# Recognizing a charged surface on a dehydrogenase domain

A surface that mixes charges, exposed backbone and a few nonpolar side chains is an awkward partner. Its polar groups are already well served by water, so a binder must replace the hydrogen bonds it displaces while fitting closely against the nonpolar parts. The surface in this case belongs to a UDP-glucose/GDP-mannose dehydrogenase C-terminal domain-containing protein from Alphaproteobacteria, and the binder is a helical miniprotein of 70 residues.

Target sequence: MPRHVVDELAKALDRRCGKALSRSRILIIGLAYKKNVPDIRESPSLRLIELIEEWGGKAEFHDPHVSEIPTTREHMAIKGRRSIELTEAALKDFDAVVVATDHDAIDYQTIADHALLILDTRNVFGRLGLARDTVVKA

Starting binder: DADELERRLRYEALREVLRRYGDRLRDVDARRAVERANEKVGIPAGGRSYEELAREYVAEYVRVIEEAMR

Folding the sequences together gives this model.
């Protein structure tokens, strides 16, 4: 579903911010293929990064269980990229946050309070009672 | 760069709108507020301090959001 997520991201950026994805900086939350594990094999988040960058946008990630993208056969161009810290200061440097993997260790309150736009593919903000105007369910 | 500047100004405007109207903001389309604020300050901008740009940007953004909420 990575292509669907990128299409929804582009629509939300246009509707909420008047901004093209090709001029946007995106933070992917969760690189692991499922919550609470460090395993990135077959993770859709790696494809999300690639698709965003194919559009001309910029993508970074935060994952409390994966500090760096390892070498994989399918994603050689993005190997070695590092997880960024999830802080208020970091969040204001991104046009949107996409939640792809809903690890329990992620500070969703800080994301809800400081992100400009949130594309929630896991309904994690709804489940936590943190739905805000900035949260778009995908 | 211009995208980074716009992002920072938009963040300040969003924070101010949420501070003023957080409980009352529901499904507001902010696209026009962004467009009007960008036009007001001349983004991409040059030659003015960040503080000057922020003051003008936030004021116009808030003004348009308030119109949209009526």
């Amino acid at each position: 579903m990575p292509r669907h997520v990128v299409d929804e991201l582009a629509k939300a950026l246009d509707r909420r911010c008047g901004k093209a994805l090709s001029r946007s900086r995106i933070l992917i939350i969760g690189l692991a293929y499922k919550k609470n594990v460090p395993d990135i094999r077959e993770s859709p988040s790696l494809r999300l990064i690639e698709l965003i960058e194919e559009w001309g946008g910029k993508a970074e990630f935060h994952d409390p269980h994966v500090s760096e993208i390892p070498t994989t056969r399918e994603h050689m161009a993005i190997k070695g990229r590092r997880s960024i810290e999830l802080t208020e200061a970091a969040l204001k440097d991104f046009d949107a946050v996409v939640v792809a993997t809903d690890h329990d260790a992620i500070d969703y309150q800080t994301i809800a309070d400081h992100a400009l736009l949130i594309l929630d593919t896991r309904n994690v903000f709804g489940r936590l009672g943190l739905a805000r105007d900035t949260v778009v369910k995908a | 760069d211009a995208d980074e500047l716009e992002r920072r100004l938009r963040y300040e405007a969003l924070r101010e709108v949420l501070r003023r109207y957080g409980d009352r903001l529901r499904d507001v389309d902010a696209r026009r507020a962004v467009e009007r604020a960008n036009e007001k300050v001349g983004i991409p901008a040059g030659g003015r301090s960040y503080e000057e740009l922020a003051r003008e940007y936030v004021a116009e953004y808030v003004r348009v959001i308030e119109e949209a909420m009526r």

All structures and binding effects here are computed estimates that await experimental confirmation. Each trial modifies the baseline, meaning the best design so far. Target residues are labelled as such, and all others belong to the binder.

## Trial 1: Y11R and M69L

Y11R with M69L probably causes a large loss in affinity. In the baseline, Y11 on helix 1 lies against target K92, H114 and L116 and hydrogen-bonds to that histidine, while M69 on helix 3 has no lasting contact. The variant yields no reliable model of the complex. Loss of the ring is the more obvious suspect, but the two changes cannot be separated. Both are discarded.

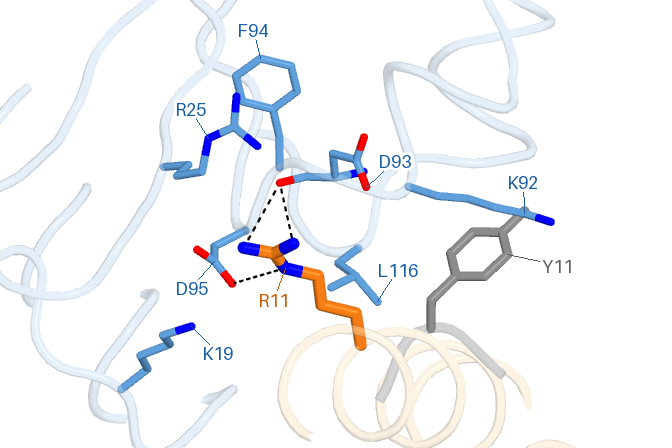
Y11R near target K92, D93, F94 and L116, with the old side chain gray, the new one orange and target residues blue. In every panel, a dashed line is a polar contact in that particular model; the description keeps to bonds found in a majority of the models.

## Trial 2: V28N and A30W

Put simply, V28N with A30W is predicted to make the binder hold more tightly. A30 on helix 2 only grazes target R15 and R16, whereas W30 rests against target R16 and D133 and hydrogen-bonds to the latter. In the preceding loop, V28 makes no stable contact and N28 just reaches target D133. R31 also gains a backbone-to-backbone hydrogen bond with target R16. An indole offers an arginine a broad face to lie on, which may explain the gain, though neither change is tested alone. Both enter the baseline.

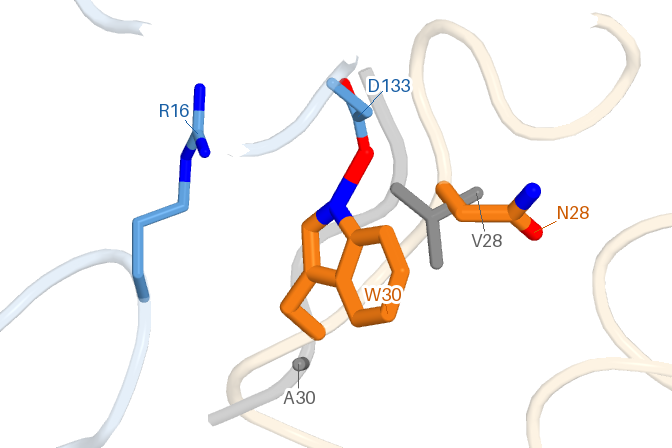
A30W and V28N with target R16 and D133.

## Trial 3: Y11R

The Y11R change, made alone, seems to hurt predicted binding. Arginine still lies against target K92 and L116 and finds a hydrogen bond to the backbone of target L91, but it gives up both the packing and the hydrogen bond with target H114. D3 and E6 also lose their salt bridges to target K19. A flexible cation beside a lysine is probably a poor substitute for a flat ring. Y11 stays.

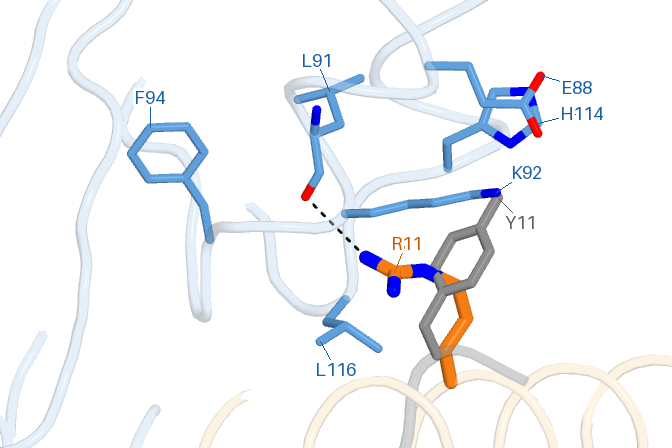
Y11R among target L91, K92, H114 and L116.

## Trial 4: L25Q

The modeled complex suggests that L25Q tightens binding. The loop leucine only brushes target D133; glutamine hydrogen-bonds to that residue's backbone and lies against target R16. An amide plausibly suits this polar edge because it can satisfy a backbone group, as leucine cannot.

The binder also shifts its seat. D3 and E6 lose salt bridges to target K19, and D3 another to target R23, while E4 pairs with target R25 and R7 settles against it despite their like charges. Q25 is carried forward.

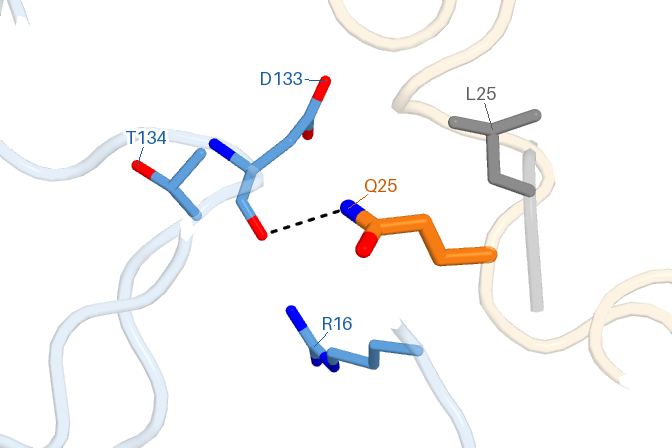
L25Q with target R16, D133 and T134, the old binder superimposed on the new pose.

## Trial 5: Y11Q and Q25Y

For Y11Q with Q25Y, the computed verdict is a severely impaired binder. No dependable pose emerges. The pair removes the ring that covers target K92 and L116 and bonds to the backbone of target H114, along with the amide that bonds to target D133. Exchanging these residue types evidently does not preserve their roles, and neither change is kept.

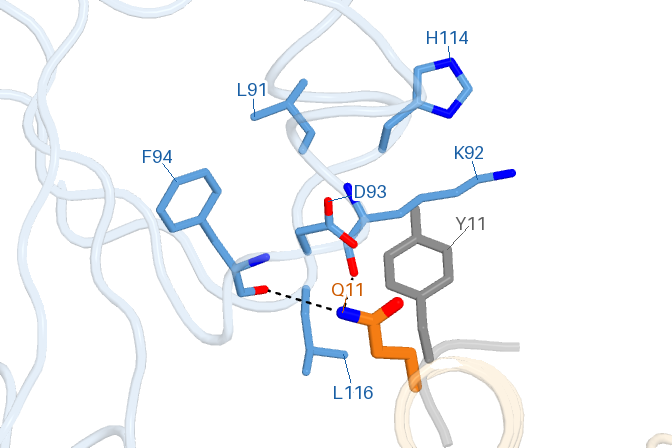
Y11Q near target K92, H114 and L116.

## Trial 6: R7A and R15E

R7A with R15E probably costs a great deal of affinity, and the complex can no longer be modeled with confidence. Both positions are on helix 1. R7 lies against target R25, while R15 hydrogen-bonds to the backbone of target D113 and A115 and covers target H114 and L116. Glutamate cannot donate to backbone carbonyls and would bring negative charge near an aspartate, although the shortening of R7 may contribute too. Both arginines stay.

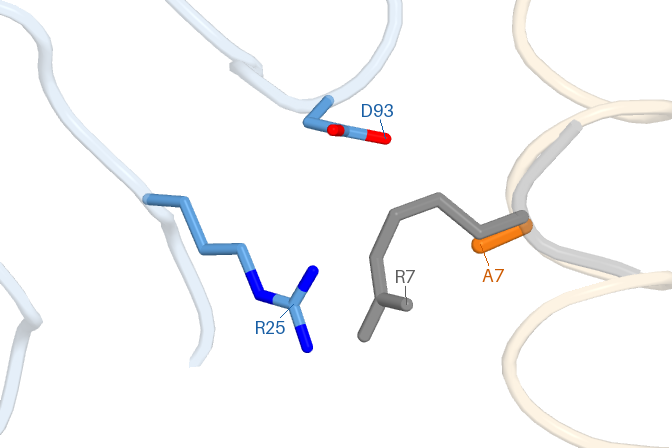
R7A with target R25 and D93, the variant superimposed on the earlier pose.

## Trial 7: L18Y and Q25M

L18Y with Q25M is expected to make the binder hold less tightly. On helix 1, Y18 retains the leucine's contacts with target L116 and T134 and adds a hydrogen bond to the backbone of the former. M25 lies against target R16 and D133 but lacks the glutamine's hydrogen bond. R15 also loses its bond to target A115, and E4 and R7 lose their salt bridge and packing, respectively, with target R25. The new bond apparently fails to repay these losses, and the baseline stands.

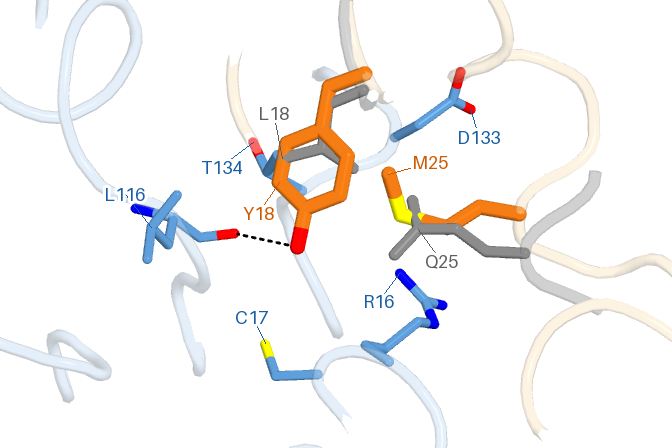
L18Y and Q25M with target R16, L116, D133 and T134.

## Trial 8: W30L

The W30L change seems to hurt badly, leaving no credible predicted pose. In the current baseline, W30 lies against target R16 and hydrogen-bonds to its backbone. Leucine is nonpolar too, but has neither the broad aromatic face nor the ring NH. Because this change is made alone, it is good evidence that the position needs more than hydrophobicity. W30 is retained.

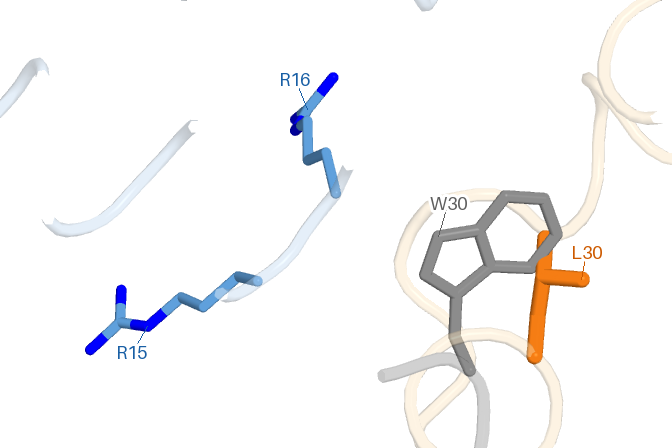
W30L beside target R15 and R16.

## Trial 9: D23Y and V34A

The model suggests that D23Y with V34A greatly loosens binding. In the loop, Y23 spreads over target R132, D133 and T134, replacing the backbone hydrogen bond that D23 makes with target D133. On helix 2, V34 fits against target C17, which alanine hardly reaches. The binder moves, with R7 leaving target R25 for target F94 and D95. Added bulk in the loop, lost bulk on the helix, or both may unseat it. Neither change is kept.

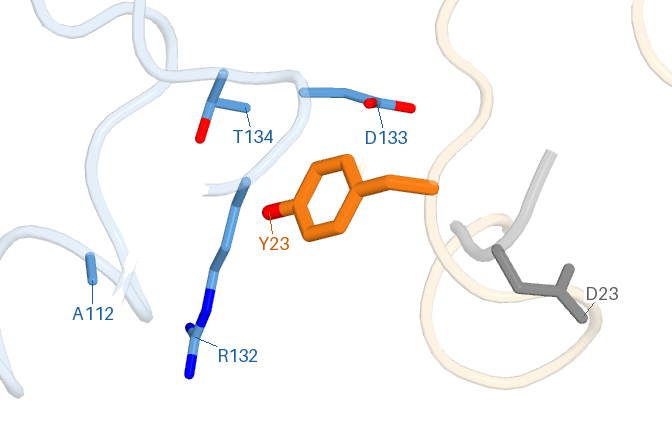
D23Y with target R132, D133 and T134, the old binder superimposed on the new pose.

## Trial 10: Y11H and R15Y

For Y11H with R15Y, the predicted verdict is a much weaker binder. H11 still meets target K92 and L116 but lacks the tyrosine's bond to the backbone of target H114. Y15 bonds to the backbone of target D113 and touches target L116 and T134, yet gives up the arginine's contacts with target H114 and A115. Farther away, W30 loses its packing on target R16. The substitutes appear to do only part of each job, so the baseline is unchanged.

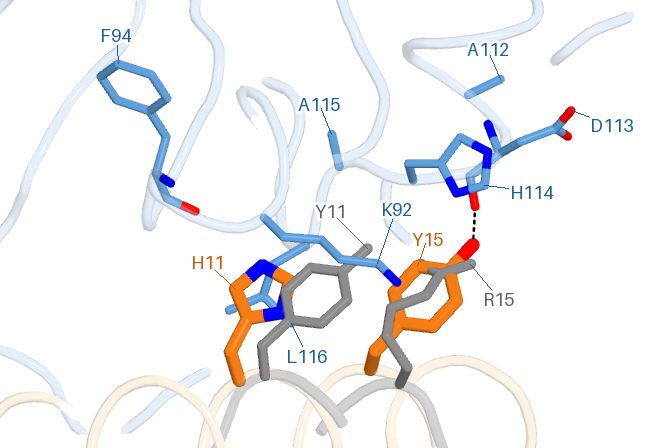
R15Y and Y11H with target K92, D113, H114, A115 and L116.

## Trial 11: L14R and D27E

L14R with D27E probably brings a gain in affinity. On helix 1, R14 keeps the leucine's contact with target L116 and adds a hydrogen bond to the backbone of target R16. Arginine can do both, having a hydrocarbon stem and a polar tip. Loop position 27 has no persistent contact before or after, which points to R14 without proving it responsible. E4 loses its salt bridge to target R25, apparently an affordable loss. Both changes join the baseline.

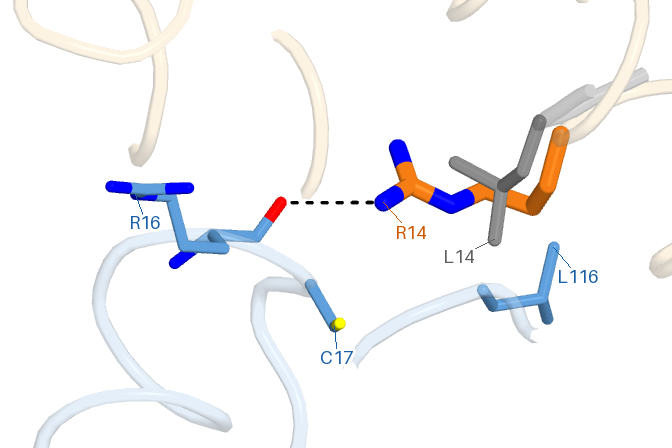
L14R with target R16, C17 and L116.

## Trial 12: D23S and E35L

D23S with E35L is predicted to make the binder stick more tightly. S23 preserves the backbone hydrogen bond to target D133 while removing a negative charge near that aspartate. On helix 2, E35 only skims target G18, whereas L35 sits against it. Glycine leaves its backbone open to close approach, and leucine can cover it without burying a charge. Either effect could account for the gain, and both changes are adopted.

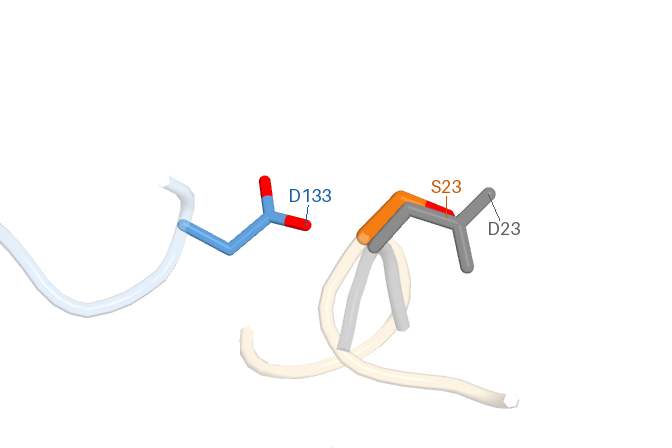
D23S beside target D133.

## Trial 13: L18F and L35V

The L18F and L35V changes seem to hurt greatly in the model. F18 keeps contact with target T134 but trades target L116 for target D133, and Q25 loses its bond to that aspartate's backbone. The shorter V35 scarcely reaches target G18. All the residues exchanged are hydrophobic, so shape and reach are the likely issue. Both leucines stay.

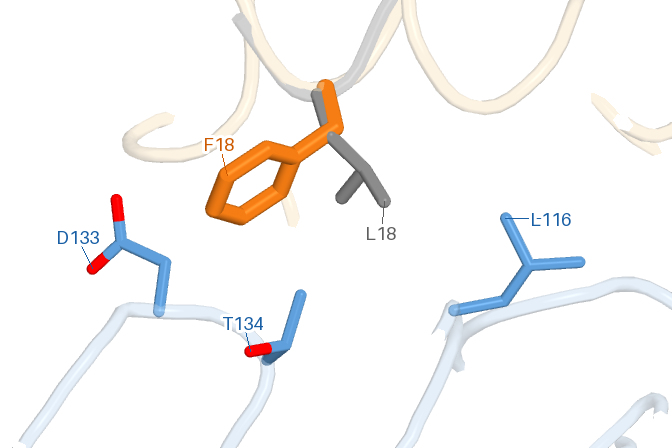
L18F with target L116, D133 and T134.

## Trial 14: Y11P and L35D

Modeling suggests that Y11P with L35D sharply weakens binding, and no trustworthy pose is found. Proline removes the ring from target K92 and L116 and is liable to distort helix 1. Aspartate puts a charge where leucine covers target G18. Either could be damaging, and both are discarded.

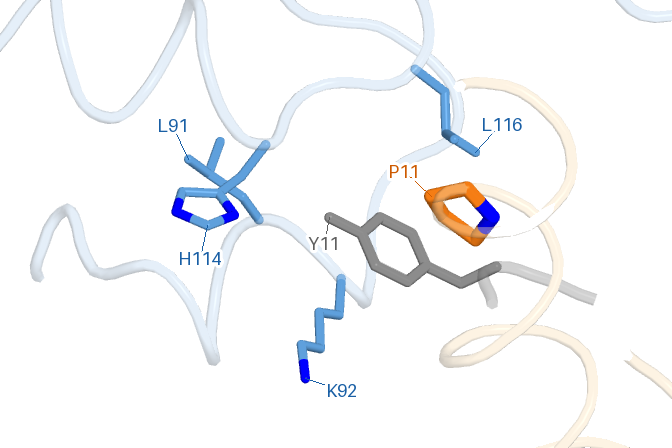
Y11P near target K92, H114 and L116, the variant superimposed on the earlier pose.

## Trial 15: R15A and Q25M

For R15A with Q25M, the computed verdict is a greatly impaired binder. A15 keeps none of the arginine's contacts with target residues 113 to 116, and M25 merely grazes target D133. As the binder shifts, Y11 loses its bond to target H114, and L18 leaves target L116 and T134. D3 and E6 regain salt bridges with target R23 and K19, but these seem poor compensation for the lost backbone bonds. The baseline stands.

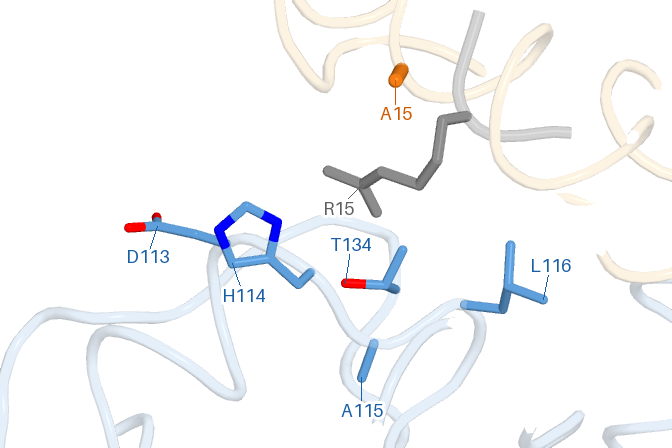
R15A with target D113, H114, A115 and L116.

## Trial 16: L18I and N38I

L18I with N38I probably brings a large drop in affinity. L18 fits against target L116 and T134, and N38 on helix 2 hydrogen-bonds to the backbone of target C17 and G18. Neither isoleucine holds a contact, the pose moves, and Q25 loses its bond to target D133. Isoleucine's side chain cannot replace an amide's hydrogen bonds, and its branch near the backbone may fit position 18 poorly. Neither change is kept.

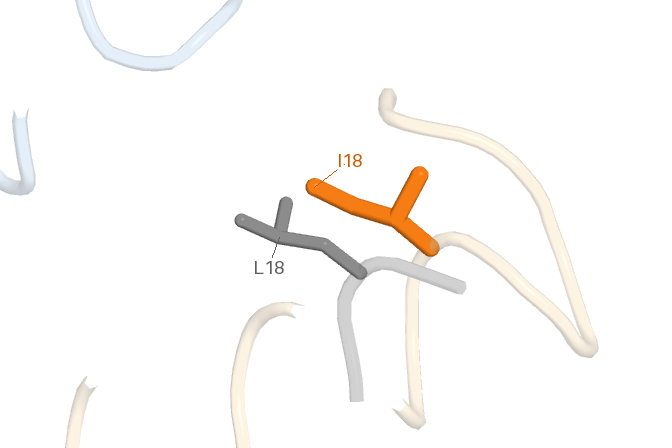
L18I, with the old binder superimposed on the new pose and no target residue near enough to draw.

## Trial 17: R8I and R15Q

R8I with R15Q is expected to make the binder hold far less tightly, with no convincing pose. Isoleucine cannot form the salt bridge between R8, on helix 1, and target D93. Glutamine can donate hydrogen bonds, but it is shorter than arginine and may not span the backbone of target D113 and A115. Their separate costs are unknown, and both arginines remain.

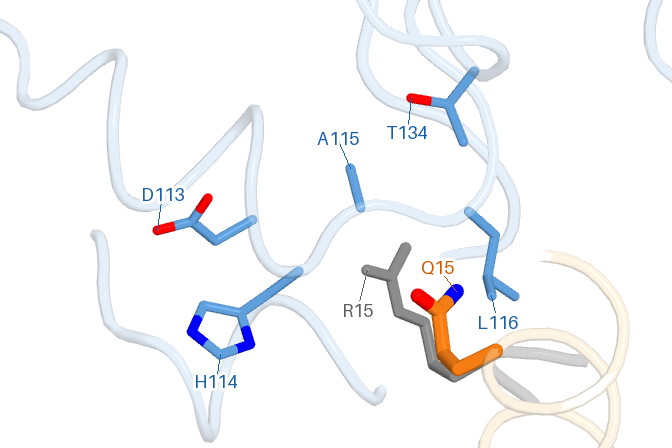
R15Q with target D113, H114, A115 and L116, the variant superimposed on the earlier pose.

## Trial 18: Y11R and L18E

The Y11R and L18E changes seem to hurt severely, as the prediction settles on no reliable complex. Y11 and L18 both touch target L116, and the pair surrounds this nonpolar side chain with new charges. Y11R was already unfavorable alone on an earlier baseline, and glutamate may add a cost for shedding water. Both are rejected.

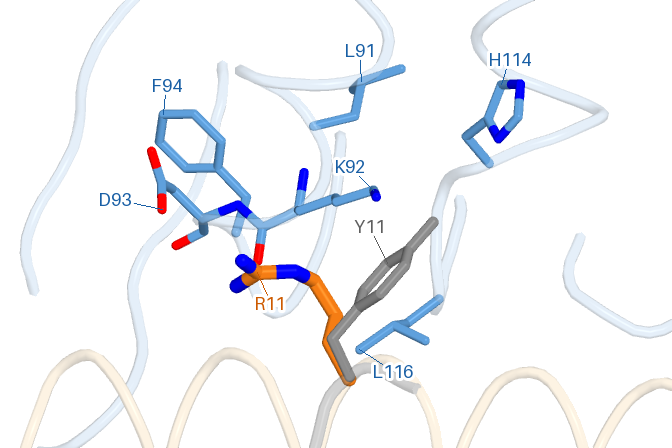
Y11R near target K92, H114 and L116, the variant superimposed on the earlier pose.

## Trial 19: Y11E and R15H

The model suggests that Y11E with R15H greatly loosens binding, again without a dependable pose. Glutamate might in principle pair with target K92, but it offers no ring to cover target L116. Histidine lacks the reach and multiple donors that R15 presents to the backbone of target D113 and A115. Neither change is adopted.

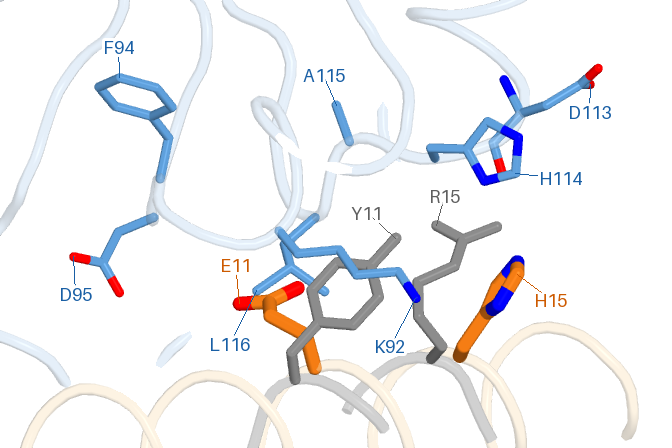
R15H and Y11E with target K92, D113, H114, A115 and L116, the variant superimposed on the earlier pose.

## The resulting design

The best design comes from trial 12 and carries L14R, D23S, L25Q, D27E, V28N, A30W and E35L. It is predicted to bind far better than the starting design, and its interface is modeled with confidence.

Final binder: DADELERRLRYEARREVLRRYGSRQRENDWRRAVLRANEKVGIPAGGRSYEELAREYVAEYVRVIEEAMR

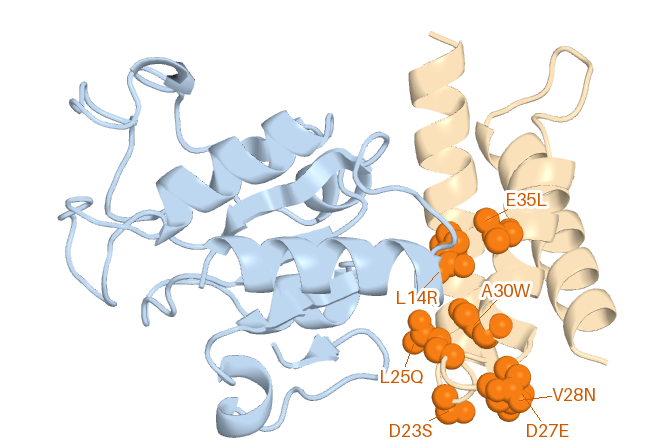
The whole final complex, with the target pale blue, the binder pale orange and side chains that differ from the start as orange spheres.

## What the target asks of a binder

The predictions favor side chains that combine close packing with hydrogen bonds to the target's exposed backbone. On helix 1, Y11, R14, R15 and L18 gather around target L116. Position 11 favors tyrosine, which also bonds to target H114; positions 14 and 15 favor long donors, with arginine reaching target R16 from the first and target D113 and A115 from the second; and position 18 favors leucine. R8 adds a salt bridge to target D93.

In the loop, the favored residues are a small, neutral S23 and an amide at Q25, both bonding to target D133. Helix 2 offers tryptophan at position 30 for target R16, nonpolar V34 and L35 for target C17 and G18, and the N38 amide for their backbone. R31 pairs with target D14, though it is never varied. Single changes support Y11, Q25 and W30; the other preferences rest on paired changes or contacts alone.

The predictions disfavor replacing Y11, R15 or W30, reshaping L18, shortening the nonpolar residues on helix 2, and placing acidic groups against target L116 or G18. Salt bridges from D3, E4 and E6 appear expendable, and are best not pursued at the expense of the packing and backbone bonds at the center of the site.